Side-chain edits in a minibinder directed at an SRPBCC family protein

The target was an SRPBCC family protein, with the sequence: MPGRLRHFELRLETPLPAPIAWARILDLRAHDRLIPFTHIIEGLASADELRPGHRFVACTLLTRVGFRGRLLGFNDVMTFEEIEPPEEAHAGHARIVKSGKLVRGSIEVTVSPGRGDGAGRNENRPTPGSTVRWSQDFGLARFPGIVGLAAFAVAGPAYWVTLKRLLRG

The starting design was a 63-residue minibinder: MSLKEFILAAAREVAKNAKPGDEFTASVEEPDDDDDDDDGATYIVHVSVNEDGKPVLRFRVKR

Co-folded model of the target and the binder:
């Protein structure tokens, strides 16, 4: 069976209202690559076009130049299993399942109205804005030594930076 | 570069831009060596921001 999953979780607060934050972080056309050399080669869409069953493919390129008219890389095949956008008073939620041959796992996204301090995350403190949680698990058919772990260690910070940039003003 | 060094480098990048209310957690299993089936070591890193507005990085190893 596959090895153990690797996991990371991000929690980011933003002054943006939840529907706006949602539209930005799930705009697949606006995603600039999560890691250098990563492109969405299938399934580009804005957040409002996403529906349960929407499939998209991110390809990490191993070379700048195509080989025989094709780019060399490996694919991360993803499908939105659930997607419910937020409203003014309700959190939005999405679940994405990774179903490629090499990369398996899931992503959970939640965008909740309000910004909590670290003390509670409840509505008794009406701070405008929203909170984004991005949680990701993935596994490989086998653990591919240090190279695979180094790539995982870069992915977390790449998502962190990308999401913070998408949520900026 | 060792696995520990990669994980710490990732945490440092996150900490550069962390603000109050932000958090990052990662859990990474060390690759299995043929010599030692029992270890199953897991590296856990956590980045948050303390009451003074300064990033705090915690690193742990679990068996």
């Amino acid at each position: 069976m596959p090895g153990r999953l690797r996991h990371f979780e991000l929690r980011l607060e933003t002054p943006l209202p939840a529907p706006i934050a949602w539209a930005r972080i799930l705009d697949l056309r606006a995603h600039d690559r999560l890691i250098p050399f990563t492109h969405i080669i299938e399934g580009l869409a804005s957040a409002d076009e996403l529906r349960p069953g929407h499939r998209f493919v991110a390809c990490t390129l191993l070379t700048r130049v195509g080989f025989r008219g094709r780019l060399l890389g490996f694919n991360d095949v993803m499908t939105f299993e659930e997607i419910e956008p937020p409203e003014e008073a309700h959190a939005g939620h999405a679940r994405i399942v990774k179903s490629g041959k090499l990369v398996r796992g899931s992503i959970e996204v939640t965008v909740s109205p309000g910004r909590g301090d670290g003390a509670g995350r409840n509505e008794n403190r009406p701070t405008p804005g929203s909170t984004v949680r991005w949680s990701q698990d993935f596994g490989l058919a086998r653990f591919p030594g240090i190279v695979g772990l180094a790539a995982f260690a870069v992915a977390g910070p790449a998502y962190w930076v990308t999401l913070k940039r998408l949520l900026r003003g | 570069m060792s696995l520990k060094e990669f994980i710490l480098a990732a945490a440092r990048e996150v900490a550069k831009n962390a603000k109050p209310g932000d958090e990052f957690t990662a859990s990474v299993e060390e690759p299995d060596d043929d010599d030692d089936d029992d270890d199953g070591a897991t590296y856990i890193v956590h980045v948050s921001v303390n009451e003074d507005g300064k990033p705090v990085l915690r690193f742990r190893v679990k068996r």

All structures and outcomes described here were computed, and no affinity was measured.

The first mutant carried E23W in the binder's first strand, and its modelled interface improved on that of the starting design. Glu23 had offered only a backbone hydrogen bond to the target's Arg11. Trp23 kept that bond and lay against the target's Glu9, Leu10, Arg11 and Arg133, while the binder's Thr25 came into contact with Glu9. The broad indole ring probably suited this surface because it could cover the aliphatic stems of long charged side chains. This mutant became the parent.

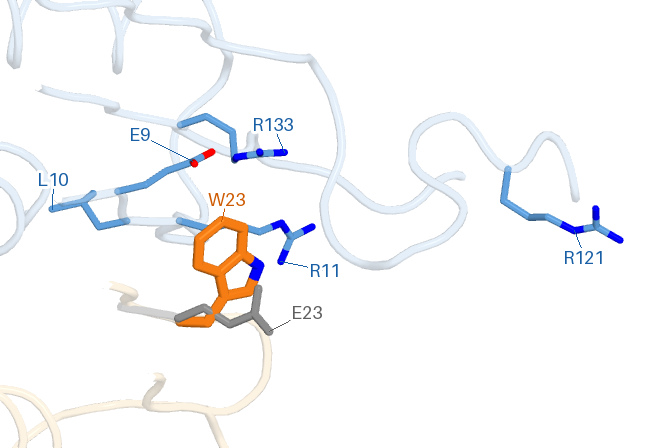
E23W, with the old side chain in gray, the new one in orange and the target's Glu9, Leu10, Arg11, Arg121 and Arg133 in blue. Here and below, any dashes link polar atoms that lie close in one sampled model; some don't hold up in repeat predictions, and the text doesn't count them.

With S27E/E29D, further along the same strand, the design was expected to be a stronger binder. Ser27 had paired with the backbone of the target's His7; Glu27 extended the pairing to Arg6 and also rested against His7. At binder position 29, the salt bridge moved from the target's Arg4 to Arg6, and Asp29 formed a backbone hydrogen bond with Arg4. Acidic groups plausibly suited this arginine-rich stretch, although neither edit could be credited separately. Both were carried into the new parent.

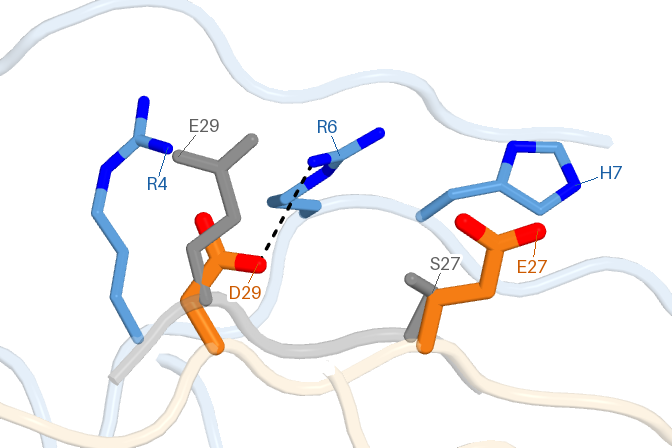
S27E/E29D beside the target's Arg4, Arg6 and His7.

N17K/E27D caused the modelled interface to deteriorate sharply. In the binder's first helix, Lys17 lost the hydrogen bond that Asn17 had made to the target's Trp160, and placed a positive charge near the target's Lys164. Asp27 stayed paired with the target's His7 and touched Phe152, but the backbone bonds from binder positions 27 and 29 to Arg6 and Arg4 disappeared. Either site could have been responsible, and the parent was retained.

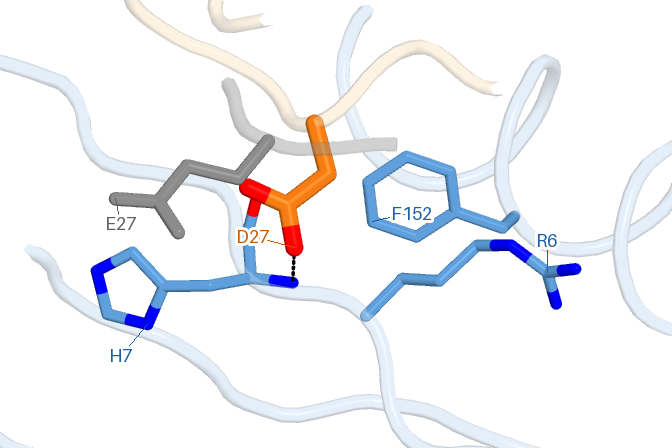
The E27D edit with the target's Arg6, His7 and Phe152.

The W23D mutant was expected to be a much weaker binder than the parent. Asp23 preserved the backbone bond to the target's Arg11 but gave up all the packing of the tryptophan, and the binder's Thr25 lost Glu9. No salt bridge formed despite the nearby arginines, suggesting that this site rewarded surface coverage more than complementary charge.

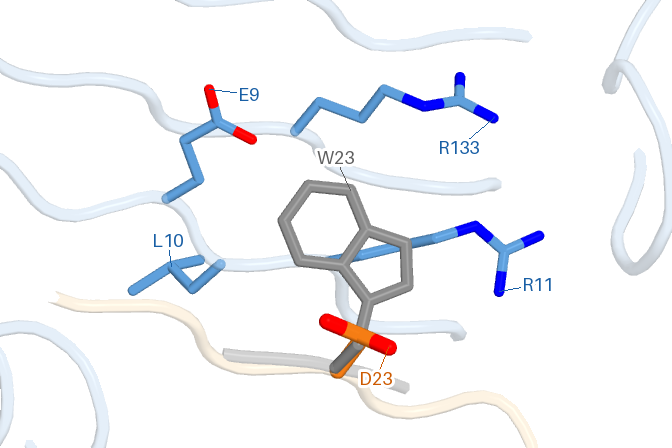
W23D opposite the target's Glu9, Leu10, Arg11 and Arg133.

For A26R/D29M, the modelled interface also deteriorated severely. The binder's Ala26 had sat just within reach of the target's Leu5, His7 and Phe8, and Asp29 had held the salt bridge to Arg6. The mutant could not be placed reliably on the target, so its contacts were unknown. Crowding by arginine and removal of the acidic group were both plausible causes.

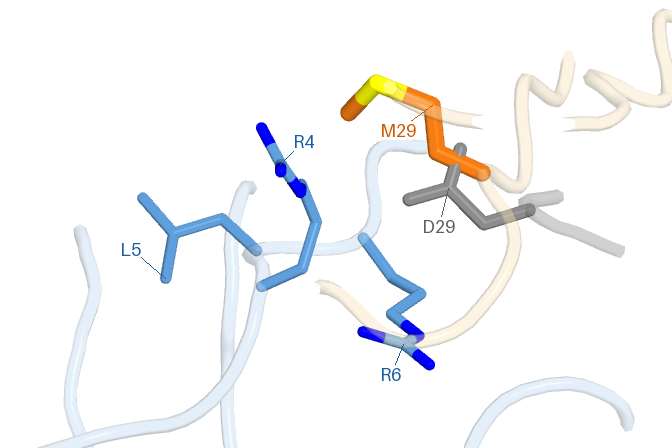
The site of D29M, with the target's Arg4, Leu5 and Arg6.

A10G/N17T altered the first helix and yielded a design expected to bind more strongly. Gly10, like the alanine before it, only grazed the target's Pro157. Thr17 preserved the hydrogen bond to the target's Trp160 and the backbone bond to Lys164, though it no longer packed against that lysine. In the binder's strand, Ala26 gained contact with the target's Phe8 and Asp29 with Arg4. Smaller side chains may have let the binder settle differently, but the contacts gave no clear explanation. The pair was adopted in the parent.

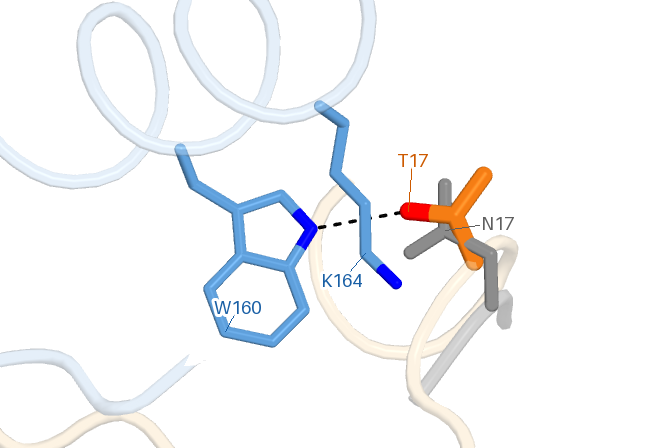
N17T next to the target's Trp160 and Lys164.

The strand mutant W23Y/A26S was expected to be a weaker binder. Tyr23 added a hydrogen bond to the target's Glu9 and still lay against Glu9 and Arg11, but lost Leu10 and Arg133. The more polar Ser26 only brushed the target's Phe8, against which alanine had packed. The new hydrogen bond apparently did not compensate for the reduced packing, and neither edit was kept.

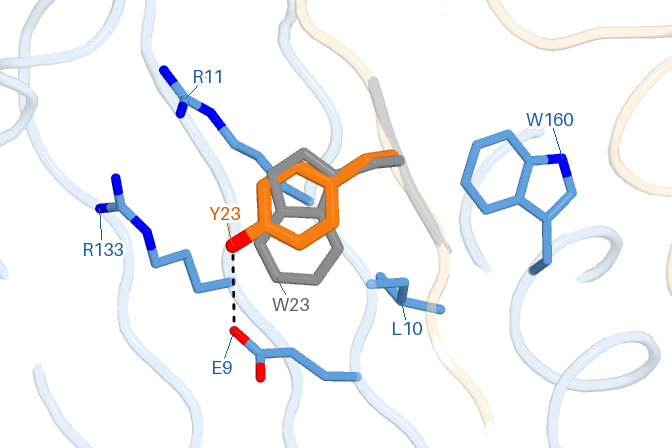
W23Y among the target's Glu9, Leu10, Arg11, Arg133 and Trp160.

D22M/D33N, a pair of loop edits, left the modelled interface about as good as before. The binder's Asp22 had formed a salt bridge with the target's Lys164 and a hydrogen bond to the backbone of Glu13. Met22 lost both, but kept contact with Leu12 and Trp160 and added packing on Glu13, which may have offset the loss. Binder residue 33 had no persistent contact in either form. The parent was unchanged.

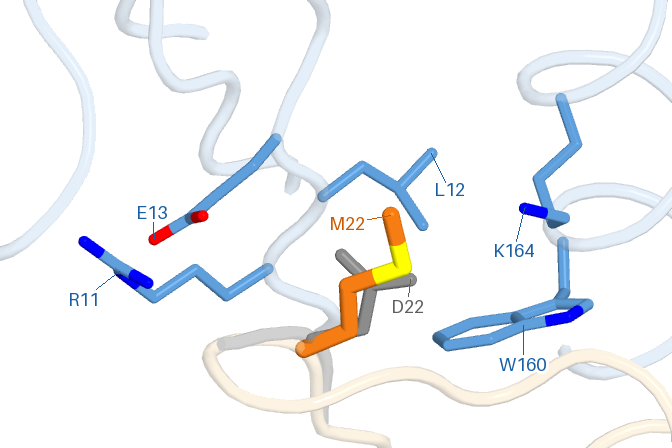
D22M with the target's Arg11, Leu12, Glu13, Trp160 and Lys164.

The modelled interface deteriorated with T17V/D33E. Valine resembles threonine in shape but lacks its hydroxyl, and Val17 merely rested on the target's Trp160, without the hydrogen bonds to Trp160 and Lys164. The binder's Trp23 gained a backbone bond to Trp160, and Glu33 just reached the target's Phe143. Lost polar contacts at position 17 seemed the likelier cause, although that edit was not tested alone.

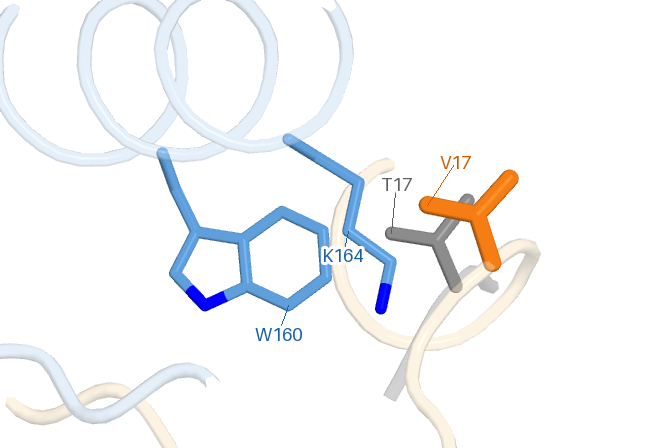
T17V beside the target's Trp160 and Lys164.

V28M made no appreciable difference to predicted binding. In the binder's strand, Val28 had scarcely reached the target's Leu5, whereas the longer Met28 packed against Leu5, Leu149, Phe152 and Ala153. This hydrophobic patch could accommodate the larger side chain, but the contacts did not reveal why filling it brought no gain. Valine was retained.

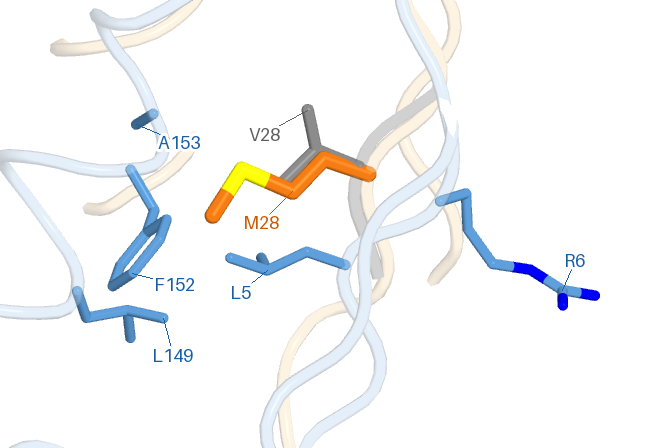
V28M with the target's Leu5, Arg6, Leu149, Phe152 and Ala153.

A far weaker binder was expected from V14L/A18E. In the parent, Val14 of the first helix lay on the target's Pro157 and Trp160, and Ala18 in the following loop also touched Trp160. No dependable binding arrangement emerged for the mutant. Both edits enlarged side chains facing the same tryptophan, and one added a charge, so either may have spoiled a close nonpolar fit.

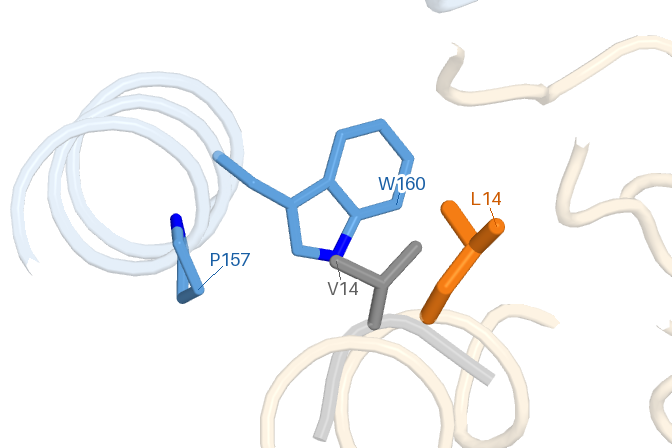
The site of V14L, with the target's Pro157 and Trp160.

V14R/D33E produced a large deterioration in the modelled interface. Arg14 still touched the target's Pro157 and Trp160, but the binder's Asp22 lost Trp160 and Phe24 lost Pro157, even as contacts appeared elsewhere. Glu33 made no lasting contact. The long, charged arginine probably disturbed the packing of its neighbours against the target helix.

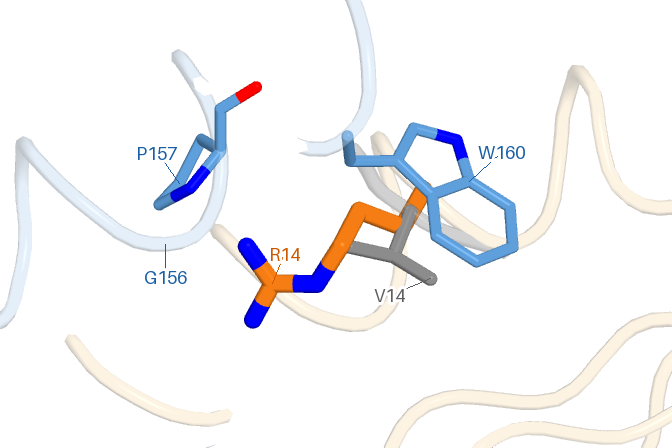
V14R facing the target's Gly156, Pro157 and Trp160.

Predicted binding was essentially unchanged by F6L/K62S. In the first helix, Phe6 had covered the target's Ala150 and Val154, while Leu6 kept only Ala150. Binder residue 62, near the C terminus, did not engage the target as either lysine or serine. A smaller hydrophobic side chain thus appeared adequate at position 6, but offered no reason to replace the parent.

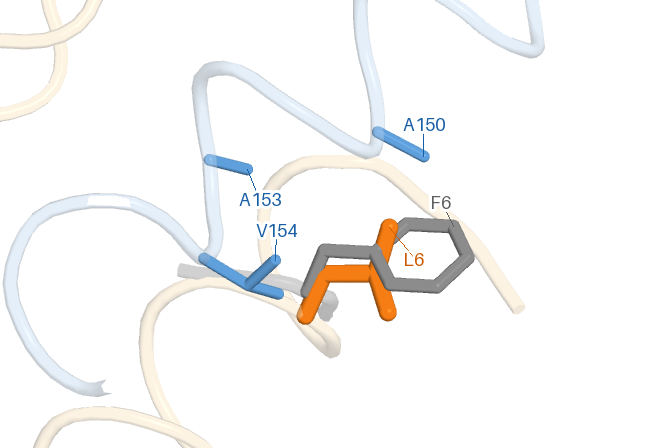
F6L against the target's Ala150, Ala153 and Val154.

The A11R/V28I mutant was expected to bind much more weakly. The slight contacts of the binder's Ala11 with the target's Pro157, and of Val28 with Leu5, both vanished. Along the binder's strand, Phe24 lost Pro157, Thr25 lost Glu9, and Ala26 shifted from the target's Phe8 to Phe152. Such dispersed changes suggested an altered seating of the binder, perhaps because arginine was too large for this helical position.

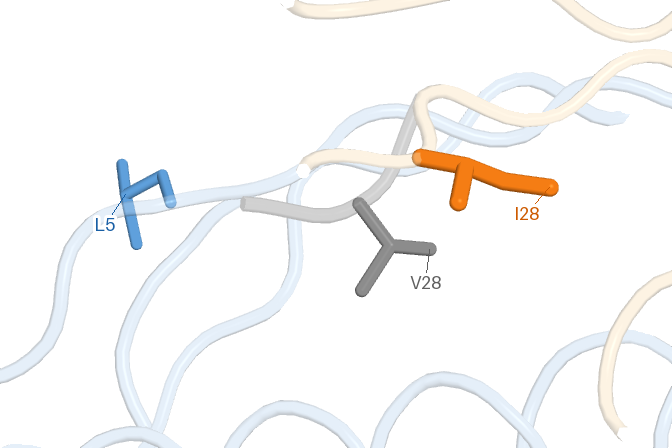
The V28I edit near the target's Leu5.

With the single edit W23F, the modelled interface deteriorated. Phe23 retained the backbone bond to the target's Arg11 and the packing on Glu9 and Arg11 but, like tyrosine, missed Leu10 and Arg133. Aromatic character alone therefore seemed insufficient, and the wider reach of the indole was the likely advantage of tryptophan.

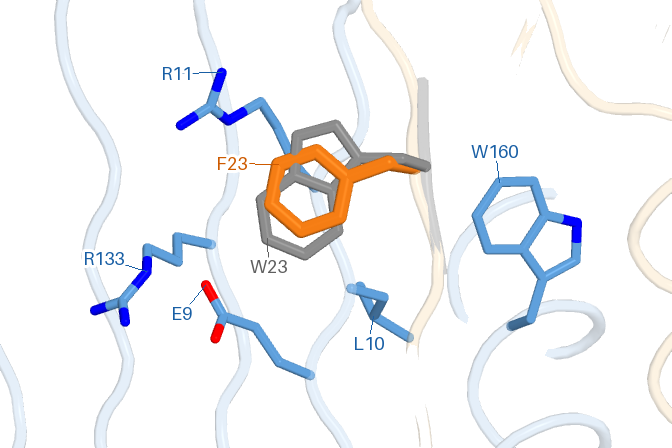
W23F with the target's Glu9, Leu10, Arg11, Arg133 and Trp160.

D22E was expected to bind about as well as the parent. The longer Glu22 maintained the salt bridge to the target's Lys164, the hydrogen bond to the Glu13 backbone and the contact with Leu12, while exchanging packing on Trp160 for Arg11 and Glu13. The binder loop appeared to tolerate either acid, and aspartate remained.

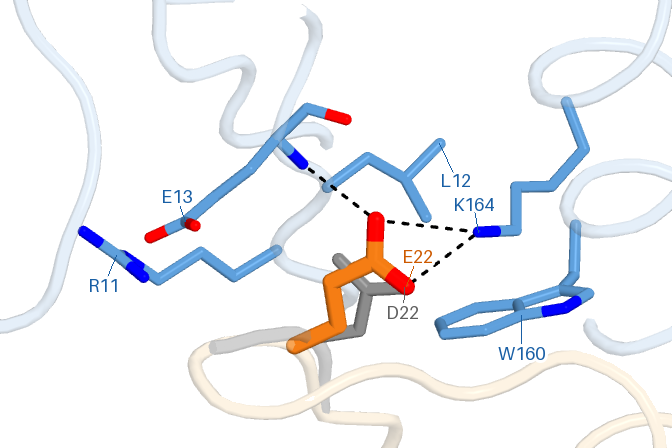
D22E among the target's Arg11, Leu12, Glu13, Trp160 and Lys164.

V28I/D33N neither improved nor worsened the modelled interface, and was not carried forward. Where valine had only skimmed the target's Leu5, Ile28 packed against Arg6 and Ala153, and Asn33 made a marginal contact with the target's Phe143. Because isoleucine was tolerated here, the earlier decline with A11R/V28I more probably arose from the arginine.

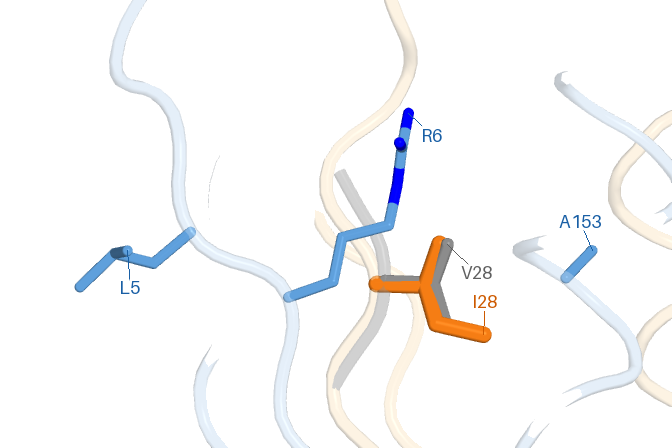
V28I with the target's Leu5, Arg6 and Ala153.

The modelled interface deteriorated markedly with A26V/E27F. Val26 touched the target's His7, Phe8 and Phe152 only lightly, in place of alanine's packing on Phe8. Phe27 kept the backbone bond to His7 and leaned against that residue, while the binder's Thr25 lost Glu9. Extra bulk at the centre of the paired strand, or the loss of an acid near the target's arginines, could have accounted for the result.

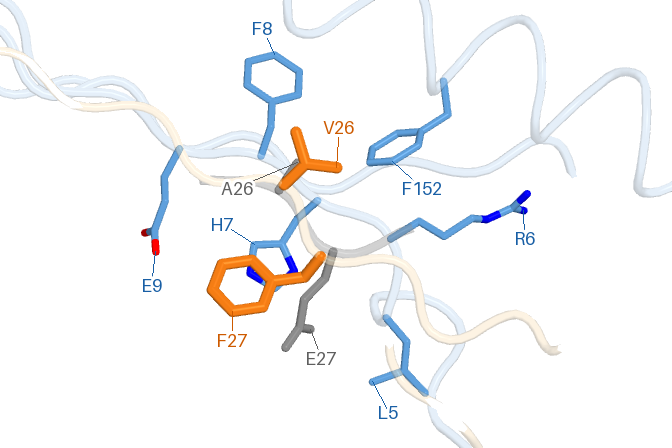
A26V/E27F along the target's Leu5, Arg6, His7, Phe8, Glu9 and Phe152.

V14I/W23Y was expected to be a weaker binder than the parent. Ile14 preserved valine's contacts with the target's Pro157 and Trp160, although the binder's Phe24 lost Pro157. Tyr23 again hydrogen-bonded to the target's Glu9 and again failed to reach Leu10 and Arg133. This agreed with the other replacements of tryptophan, but a contribution from isoleucine could not be excluded.

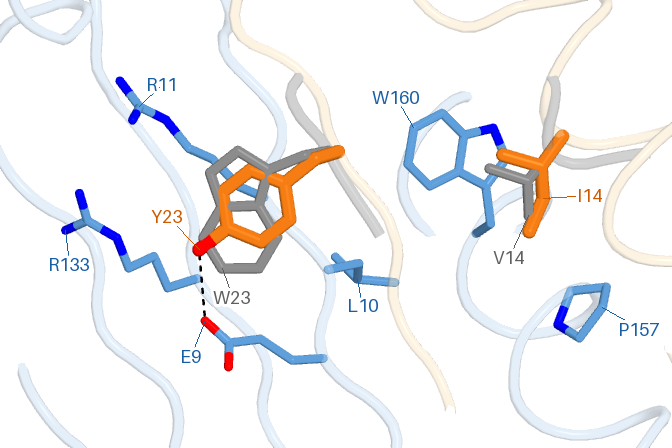
V14I/W23Y with the target's Glu9, Leu10, Arg11, Arg133, Pro157 and Trp160.

The best design overall was therefore the parent carrying A10G/N17T/E23W/S27E/E29D. Its interface was predicted with confidence, and it was expected to be a much stronger binder than the starting design.

Its sequence was: MSLKEFILAGAREVAKTAKPGDWFTAEVDEPDDDDDDDDGATYIVHVSVNEDGKPVLRFRVKR

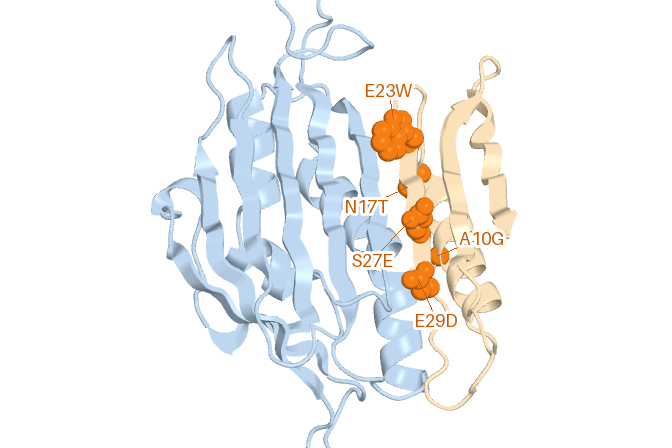
The whole final complex, with the target in pale blue, the binder in pale orange and the side chains that differ from the start as orange spheres.

Taken together, the predictions favored a binder that paired a strand with the target's His7, Glu9 and Arg11, through the backbone of positions 27, 25 and 23, while laying a helix against the target's helical residues from Leu149 to Lys164. The clearest side-chain preference was for tryptophan at binder position 23, spanning the target's Glu9, Leu10, Arg11 and Arg133. The binder's Phe24, which was never varied, linked the two surfaces by contacting the target's Phe8, Gly156, Pro157 and Trp160.

The remaining preferences came from paired edits and were less certain. The predictions favored Glu27 and Asp29 opposite the target's Arg4, Arg6 and His7, alanine at position 26 against Phe8, and a small hydrogen-bonding side chain at position 17 beside Trp160. Compact residues were preferred at binder positions 10, 11, 14 and 18, near the target's Pro157 and Trp160. Position 22 accepted either acid or methionine, and positions 6 and 28 accepted other hydrophobic residues, all without predicted gain. The changes to avoid were smaller side chains at position 23, lysine or valine at 17, and added bulk or charge at 11, 14, 18 and 26.